# Side-chain replacements in a nanobody against an Imm33-like protein

The target is an Imm33-like domain-containing protein from the Bacteroidota/Chlorobiota group.

Target sequence: MNQEIKISRSDLIAKCDQYLNGEIKEKDFENYAWNLITEEHIDWEDDVISDIIYQWDSPEINFPITKQNIRLWKHQLETDEDLLVDYNLWNVHIDRQKKICEKYESKWNPINKKLKVGIGSDLNADPIHGLRHPEEKGITGWYIWTGEYSESEDFFQPMCAEHLLQIRPELIKYFGLDVGYRFLIDKKEYEDVWFDEKLITTE

Starting nanobody, numbered sequentially along the chain: QWQLVESGGGLVQAGGSLRLSCTASGFDVSEYLMGWYRQTAGNEREWVAFIRTPRNILYADSVKGRFTISRDNAKNTVYLQMNSLKPEDTAVYYCAADEDYTPRFSWGQGTPVTVSS

This is the structural model for those sequences.
Amino acid sequence: MNQEIKISRSDLIAKCDQYLNGEIKEKDFENYAWNLITEEHIDWEDDVISDIIYQWDSPEINFPITKQNIRLWKHQLETDEDLLVDYNLWNVHIDRQKKICEKYESKWNPINKKLKVGIGSDLNADPIHGLRHPEEKGITGWYIWTGEYSESEDFFQPMCAEHLLQIRPELIKYFGLDVGYRFLIDKKEYEDVWFDEKLITTE
Amino acid sequence: QWQLVESGGGLVQAGGSLRLSCTASGFDVSEYLMGWYRQTAGNEREWVAFIRTPRNILYADSVKGRFTISRDNAKNTVYLQMNSLKPEDTAVYYCAADEDYTPRFSWGQGTPVTVSS
């Protein structure tokens, strides 16, 4: 008689919550996933469950086990919405950059994702401002902030552009806009993109 | 050079209305992102509204539906129509203009608004 071990979304969500509450660590996910994959009689209630378990088993070739990614997997288990790719892979945003550039009549001028952007304030607030100055060594020319601009030396913090994938991946589509472009967006549907020649004229 | 002068503030009862004005000199308000901020004692300035063109207007959630930003290019003036005022709207209101080269604003001196319960 074959016995099934049923694995449900609730089982995975509970494991996510244990990690987020500090009850278990990253290695515990790998061990949990390995134990399930090696069971002879497992019934994955759906393919999302098995796909996630195989990712947890091999984070070195998939996505790292971090609090952010565990929140994204929990979200996928709750809603079916897969955000892992958007938050971890730069190249999926390139087509979105080209669409933004077409919409606003900018040439597509992508940045090197390893170079720095200036980040001011909490990017989780609304609205988000962005503008692109000419590139300098090591710096893309992009400056992104929320709230009131400050001239304090620590208002803008340097960050590799690629790190925005972990914070606000919806911003990456604007990083193909040419030097001199600005944007103002919110978390809903507001989007304003314009060219400001004052950003490129010196005098 | 650039100057922004706010006016129209005052004391009003809750549920009332005020219209703030911001008259600019030294530049053309139609060429820049213009906005309103407000500030209570001991706190950072809070964003209220932006206008870049008549079709590019954005409001903070706390004022959406109650406040209306607009401009009159002939008078070089930006307005904030504030309706259904609440005591929480009590603040000094500042007009802001987005300057060249940096994400820096030019600011007016502010106009105080007090909403009594």
């Amino acid at each position: 008689m074959n016995q099934e071990i049923k694995i449900s979304r609730s089982d995975l969500i509970a494991k996510c919550d244990q990690y987020l509450n500090g009850e278990i660590k990253e290695k515990d996910f790998e061990n949990y996933a390995w134990n399930l994959i090696t069971e002879e009689h497992i019934d994955w209630e759906d393919d999302v469950i098995s796909d996630i378990i195989y990712q947890w088993d091999s984070p070195e070739i998939n996505f790292p086990i971090t609090k952010q990614n565990i929140r994204l997997w929990k979200h996928q288990l709750e809603t079916d919405e897969d955000l892992l790719v958007d938050y971890n892979l730069w190249n999926v945003h390139i087509d979105r950059q080209k669409k933004i550039c077409e919409k606003y009549e900018s040439k597509w001028n992508p940045i090197n994702k390893k170079l720095k952007v200036g980040i001011g304030s909490d990017l989780n607030a609304d609205p988000i401002h962005g503008l692109r100055h000419p590139e300098e060594k090591g710096i893309t020319g992009w400056y992104i902030w929320t709230g009131e601009y400050s001239e304090s030396e620590d208002f803008f913090q340097p960050m590799c552009a690629e790190h925005l994938l972990q914070i606000r991946p919806e911003l990456i589509k604007y990083f193909g806009l040419d030097v001199g472009y600005r944007f103002l967006i919110d978390k809903k549907e507001y989007e304003d993109v314009w060219f400001d020649e004052k950003l490129i004229t010196t005098e | 050079q650039w100057q922004l002068v706010e006016s129209g503030g005052g004391l009003v009862q809750a549920g009332g209305s005020l219209r703030l004005s911001c008259t600019a000199s030294g530049f053309d308000v139609s060429e820049y992102l213009m906005g309103w901020y407000r500030q209570t004692a001991g706190n950072e300035r809070e964003w209220v509204a932006f206008i870049r063109t008549p079709r590019n207007i954005l409001y903070a959630d706390s004022v959406k539906g109650r406040f209306t930003i607009s401009r009159d290019n002939a008078k070089n003036t930006v307005y904030l129509q504030m309706n259904s005022l609440k005591p929480e709207d009590t603040a000094v209101y500042y007009c802001a203009a987005d300057e060249d080269y940096t994400p820096r604003f030019s600011w007016g001196q502010g106009t105080p608004v007090t909403v009594s319960s």

All structures and binding effects described here are predicted by computer, not measured in a laboratory.

## N to S at position 56

In the binder's CDR2, N56 lies against target D192 and forms a hydrogen bond with it. With serine in its place, computed binding stays about the same, and the starting design is kept.

The shorter S56 only grazes target Y190 and D192, and binder K64 no longer sits near the like charge of target K188. The hydrogen bond may be worth little, or reduced repulsion may offset its loss.

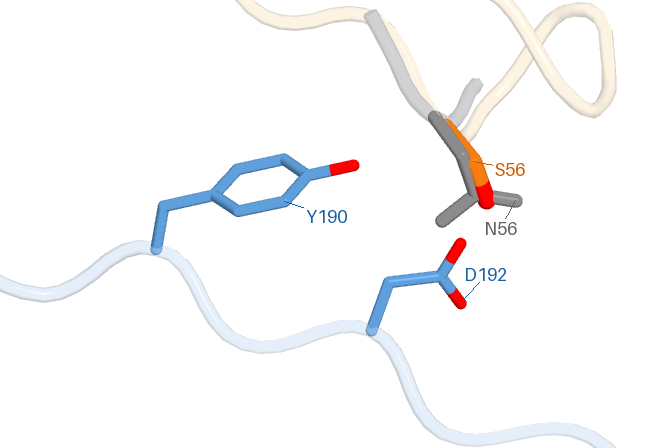
N to S at binder position 56, with the old side chain in gray, the new one in orange, and target Y190 and D192 in blue. Throughout, dashed lines are the polar contacts of just the one model drawn; some don't hold up in repeat predictions, and the text doesn't count them.

## L to I at position 33

L33, in CDR1, makes only glancing contact with target H129 and L184. The isoleucine mutant underperforms the starting design in silico.

It has no reliably predicted pose, so contacts cannot explain the result. Isoleucine branches closer to the backbone than leucine does, which might fit this spot less well.

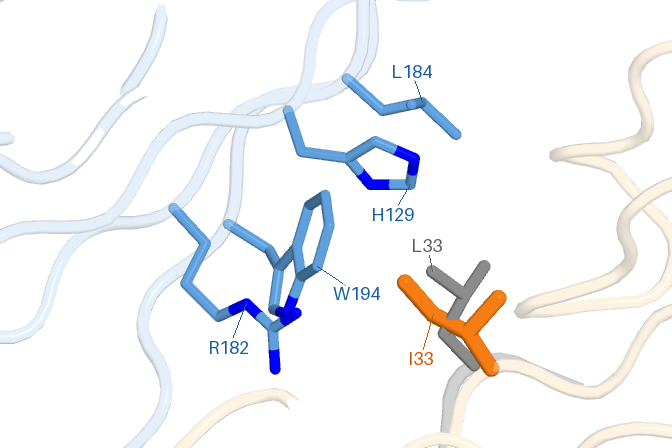
L to I at position 33, with target H129, R182, L184 and W194.

## Y to P at position 101

In CDR3, Y101 rests against target T202, hydrogen bonds to the backbone of target E203, and uses its own backbone to bond with target H133. Proline here is expected to enhance affinity greatly, and this mutant becomes the best design so far.

P101 gives up those interactions and merely brushes target H133, K198 and L199, so the contacts do not account for the gain. Proline's ring restricts the backbone and may hold the loop in a shape suited to the target.

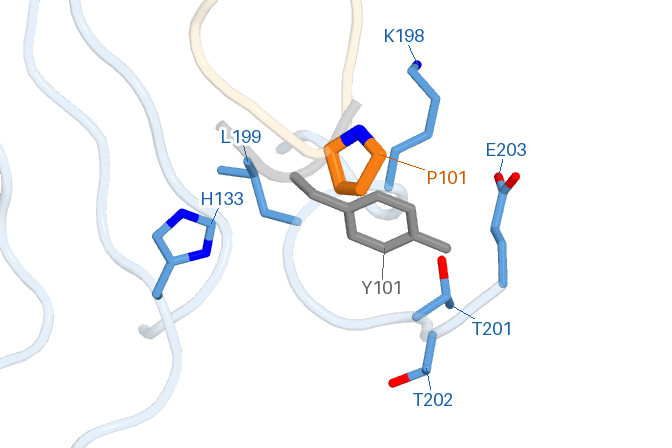
Y to P at position 101, with target H133, K198, L199, T201, T202 and E203.

## R to F at position 104

R104, further along CDR3, lies against target Y149 and E151 and forms a salt bridge with the latter. When phenylalanine replaces it in the design carrying P101, computed binding goes down.

F104 hardly reaches E151. Binder D100 also loses contact with target K198, as does binder P103 with target W145. An uncharged ring cannot form the salt bridge, and it seems to disturb the neighboring loop as well.

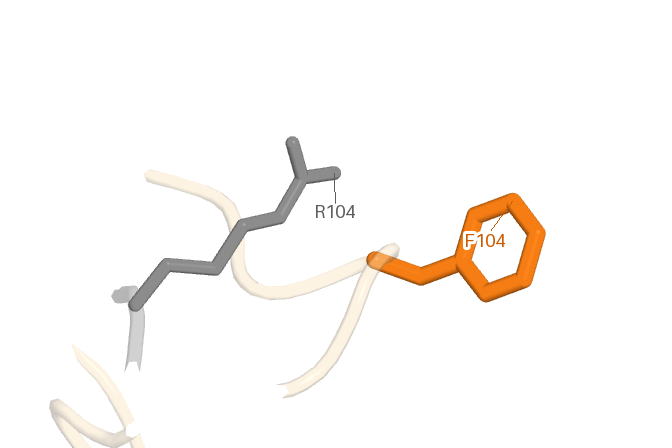
R to F at position 104, with the earlier binder overlaid on the mutant's pose.

## R to M at position 104

This mutant puts methionine in place of the same arginine, the partner of target Y149 and E151. The replacement is expected to reduce affinity relative to the best design so far.

M104 still contacts both target residues but makes no salt bridge. Because methionine is long and flexible like arginine, the comparison suggests that the charge matters beyond simply filling the space.

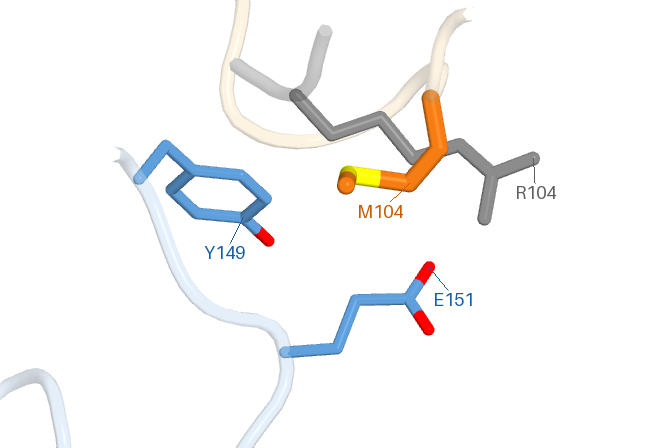
R to M at position 104, beside target Y149 and E151.

## P to M at position 103

P103 of CDR3 nestles against target L131, W145 and Y149. Methionine leaves computed binding essentially unchanged and is not carried forward.

M103 has no consistent contact with the target. The contacts do not explain why leaving this hydrophobic patch costs so little, a reminder that a snug-looking residue need not be essential.

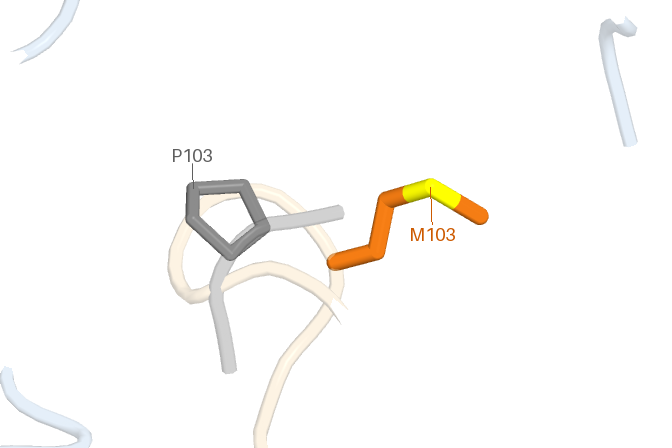
P to M at position 103, with the earlier binder overlaid on the mutant's pose.

## R to K at position 52

In CDR2, R52 forms a salt bridge with target D192 and leans on target W194. With lysine here, computed binding goes down sharply.

The mutant cannot be placed on the target with confidence. Lysine keeps the positive charge, so charge alone appears insufficient. Arginine's longer reach and flat guanidinium group probably let it engage the carboxylate and the aromatic ring together.

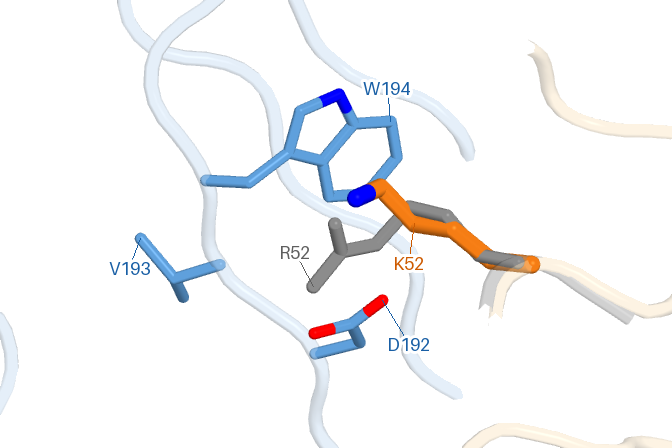
R to K at position 52, with target D192, V193 and W194.

## R to Q at position 104

Glutamine, polar but neutral, replaces the CDR3 arginine that touches target Y149 and pairs with target E151. In silico, this mutant underperforms the best design so far by a wide margin.

Q104 stays against both residues without the salt bridge, again pointing to the missing charge. The contacts leave unexplained why it costs more than methionine.

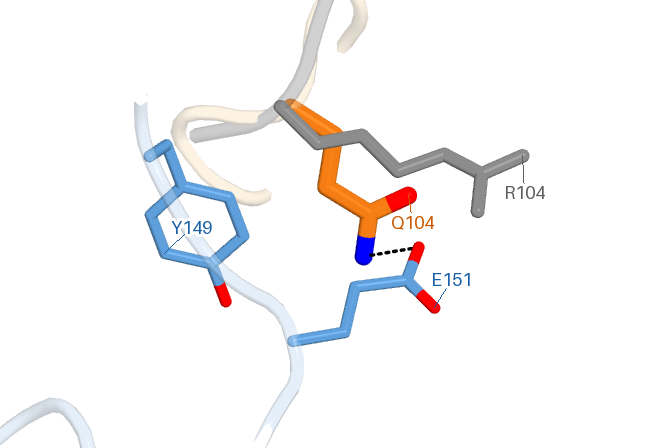
R to Q at position 104, beside target Y149 and E151.

## R to I at position 104

Here R104, with its contact to target Y149 and its salt bridge to target E151, gives way to the branched, hydrophobic isoleucine. Computed binding goes down, so arginine stays.

I104 touches both residues, and binder framework residue W47 gains a hydrogen bond to the backbone of target D126. Apparently this does not make up for the lost charge pair.

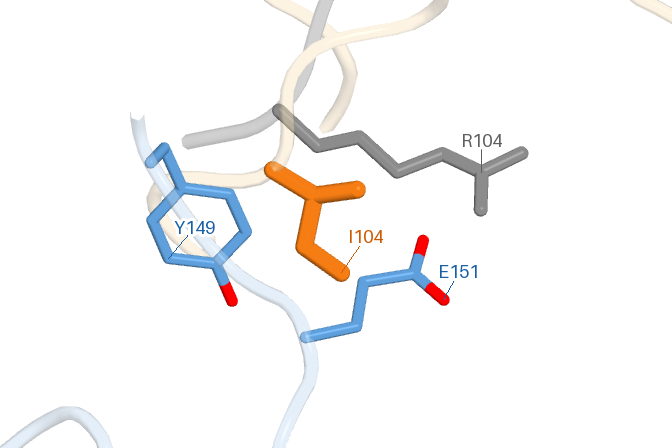
R to I at position 104, beside target Y149 and E151.

## D to E at position 98

D98, in CDR3, forms a salt bridge with target R182. The glutamate mutant outperforms the best design so far in silico, and E98 is carried forward alongside P101.

E98 pairs with the same arginine. Its extra methylene group may let the carboxylate reach R182 at a better distance or angle, improving an existing interaction without adding a partner.

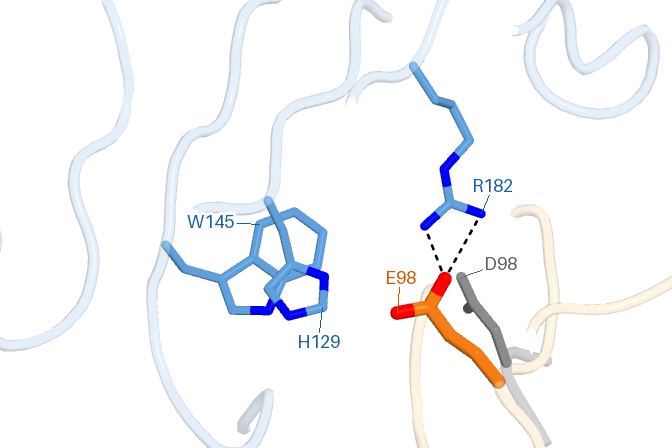
D to E at position 98, with target H129, W145 and R182.

## D to S at position 100

In the current CDR3, D100 contacts target D196 and K198, forming a salt bridge with the lysine while sitting near the aspartate's like charge. Serine is expected to enhance affinity, and it joins E98 and P101 in the best design so far.

S100 hydrogen bonds to D196 and still rests against K198. Trading a repulsion for a hydrogen bond probably outweighs the lost salt bridge. A charged side chain has to be judged against all of its neighbors.

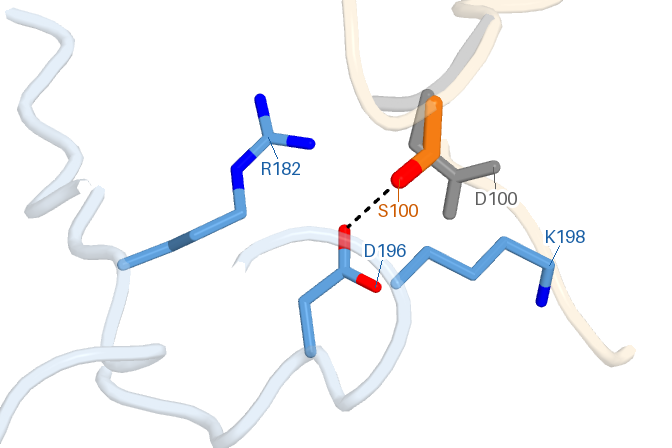
D to S at position 100, with target R182, D196 and K198.

## P to W at position 101

Binder P101 now sits against target K198 and L199. Replacing it with tryptophan sends computed binding down, and proline is retained.

W101 only skims target H133 and K198, while binder T102 loses its contacts with target Y149 and E151. Tyrosine and tryptophan both trail proline, which suggests that a compact, constrained residue serves this loop better than a large aromatic one.

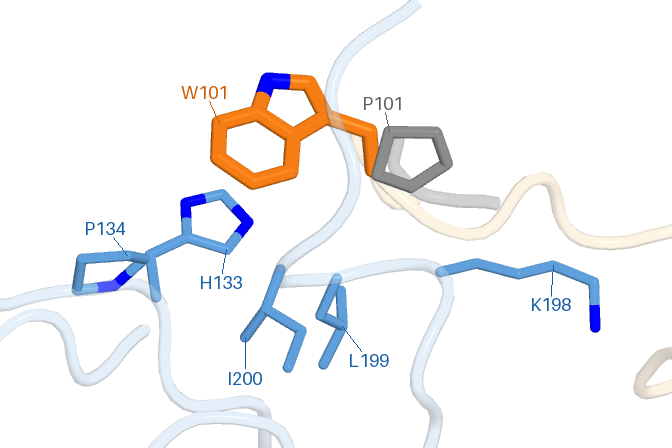
P to W at position 101, with target H133, P134, K198, L199 and I200.

## S to H at position 100

Binder S100 hydrogen bonds to target D196 and touches target K198. With histidine at this position, the design underperforms in silico.

H100 keeps both interactions, but the adjacent binder P101 loses contact with target L199. The larger ring may nudge the loop out of place, so small size seems to matter along with hydrogen bonding.

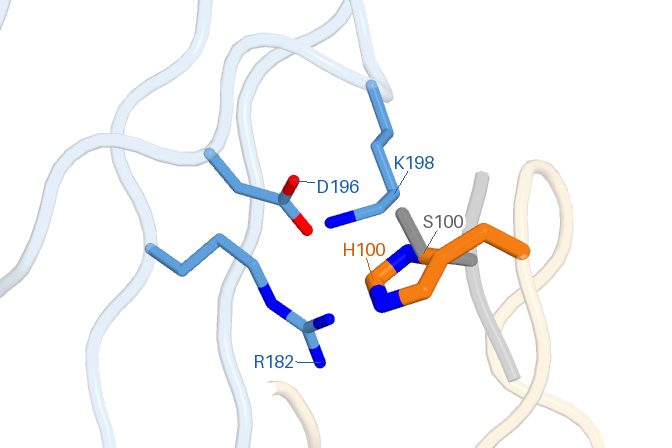
S to H at position 100, with target R182, D196 and K198.

## T to R at position 102

T102, in CDR3, lies against target Y149 and E151. Arginine is expected to leave affinity about where it is, and threonine stays.

R102 forms a salt bridge with E151 in place of threonine's close contacts. The two effects may cancel, or a further positive charge may add little where binder R104 already pairs with E151.

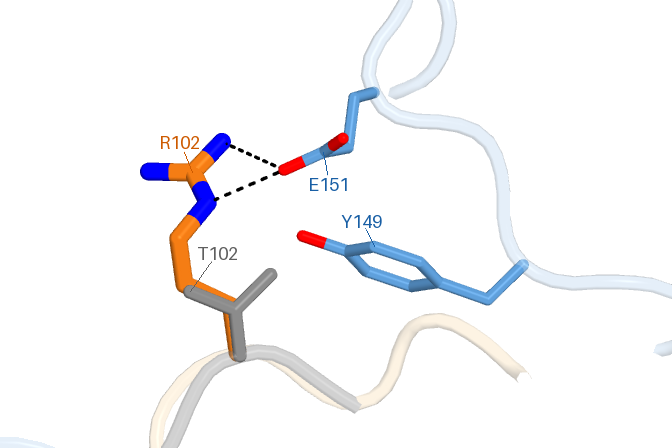
T to R at position 102, beside target Y149 and E151.

## L to M at position 33

In the best design so far, L33 of CDR1 rests on target L184. The methionine mutant performs about equally in silico and is not adopted.

M33 makes only light contact with target H129 and L184. Its flexible chain, unbranched near the backbone, may adapt to this spot more easily than isoleucine does.

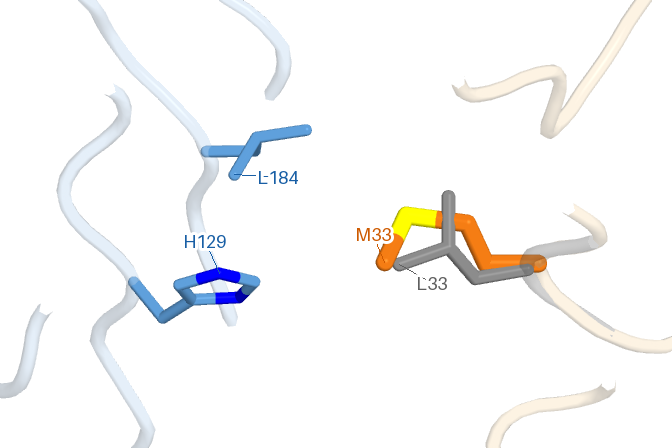
L to M at position 33, with target H129 and L184.

## R to L at position 52

Binder R52 contacts target W194 and D192, with a salt bridge to the latter. Leucine in its place is expected to reduce affinity severely.

No dependable pose emerges for this mutant. Leucine could in principle lie against a tryptophan, but it is shorter and has no charge to offer D192, which likely contributes to the drop.

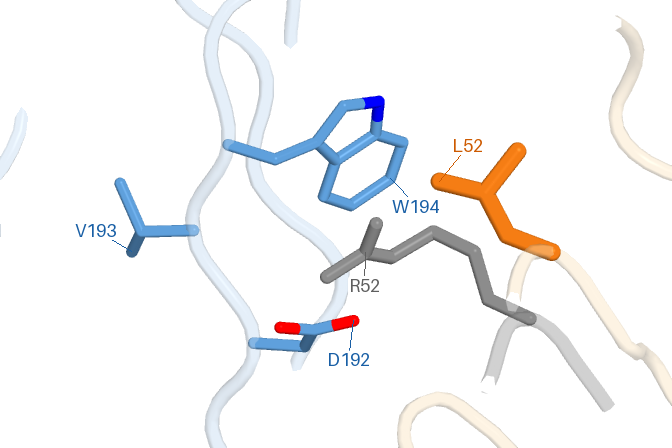
R to L at position 52, with target D192, V193 and W194.

## R to N at position 52

Asparagine replaces the same CDR2 arginine at target D192 and W194. Computed binding falls far below that of the best design so far.

The pose is again uncertain, so no new contacts can be assigned. Positive, hydrophobic and neutral polar substitutes all fare poorly, suggesting that this site needs arginine's combination of charge, length and shape.

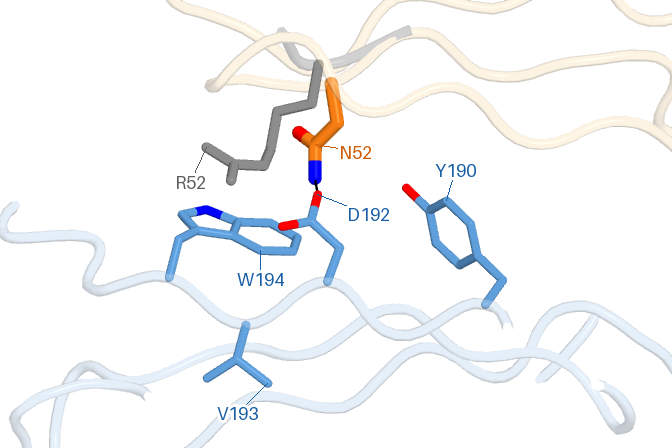
R to N at position 52, with target Y190, D192, V193 and W194.

## The resulting design

The best design overall carries D to E at position 98, D to S at position 100 and Y to P at position 101, all in CDR3. It far outperforms the starting nanobody in silico, and its interface is predicted with confidence.

Final sequence: QWQLVESGGGLVQAGGSLRLSCTASGFDVSEYLMGWYRQTAGNEREWVAFIRTPRNILYADSVKGRFTISRDNAKNTVYLQMNSLKPEDTAVYYCAAEESPTPRFSWGQGTPVTVSS

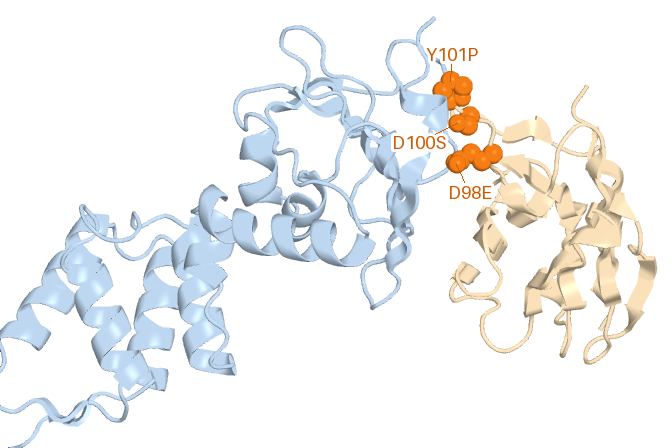
The whole final complex, with the target in pale blue, the binder in pale orange, and side chains that differ from the start as orange spheres.

## What this target wants from a binder

The predictions favor well-placed charge pairs: arginine at binder position 52 against target D192 and W194, arginine at 104 against target E151 and Y149, and glutamate rather than aspartate at 98 opposite target R182. Near target D196, K198 and L199, they favor a small, neutral hydrogen bonder at binder position 100, followed by proline at 101.

In the modelled complex, binder W47, F50 and L58 also provide a hydrophobic surface around target P127, and binder D61 pairs with target K188, although no mutant tests these positions. Binder positions 56, 102 and 103 tolerate the replacements tried, and position 33 accepts leucine or methionine.

The predictions argue against replacing binder R52, even with lysine, and against removing the positive charge at 104. They also disfavor a negative charge or a bulky ring at 100, large aromatics at 101, and isoleucine at 33.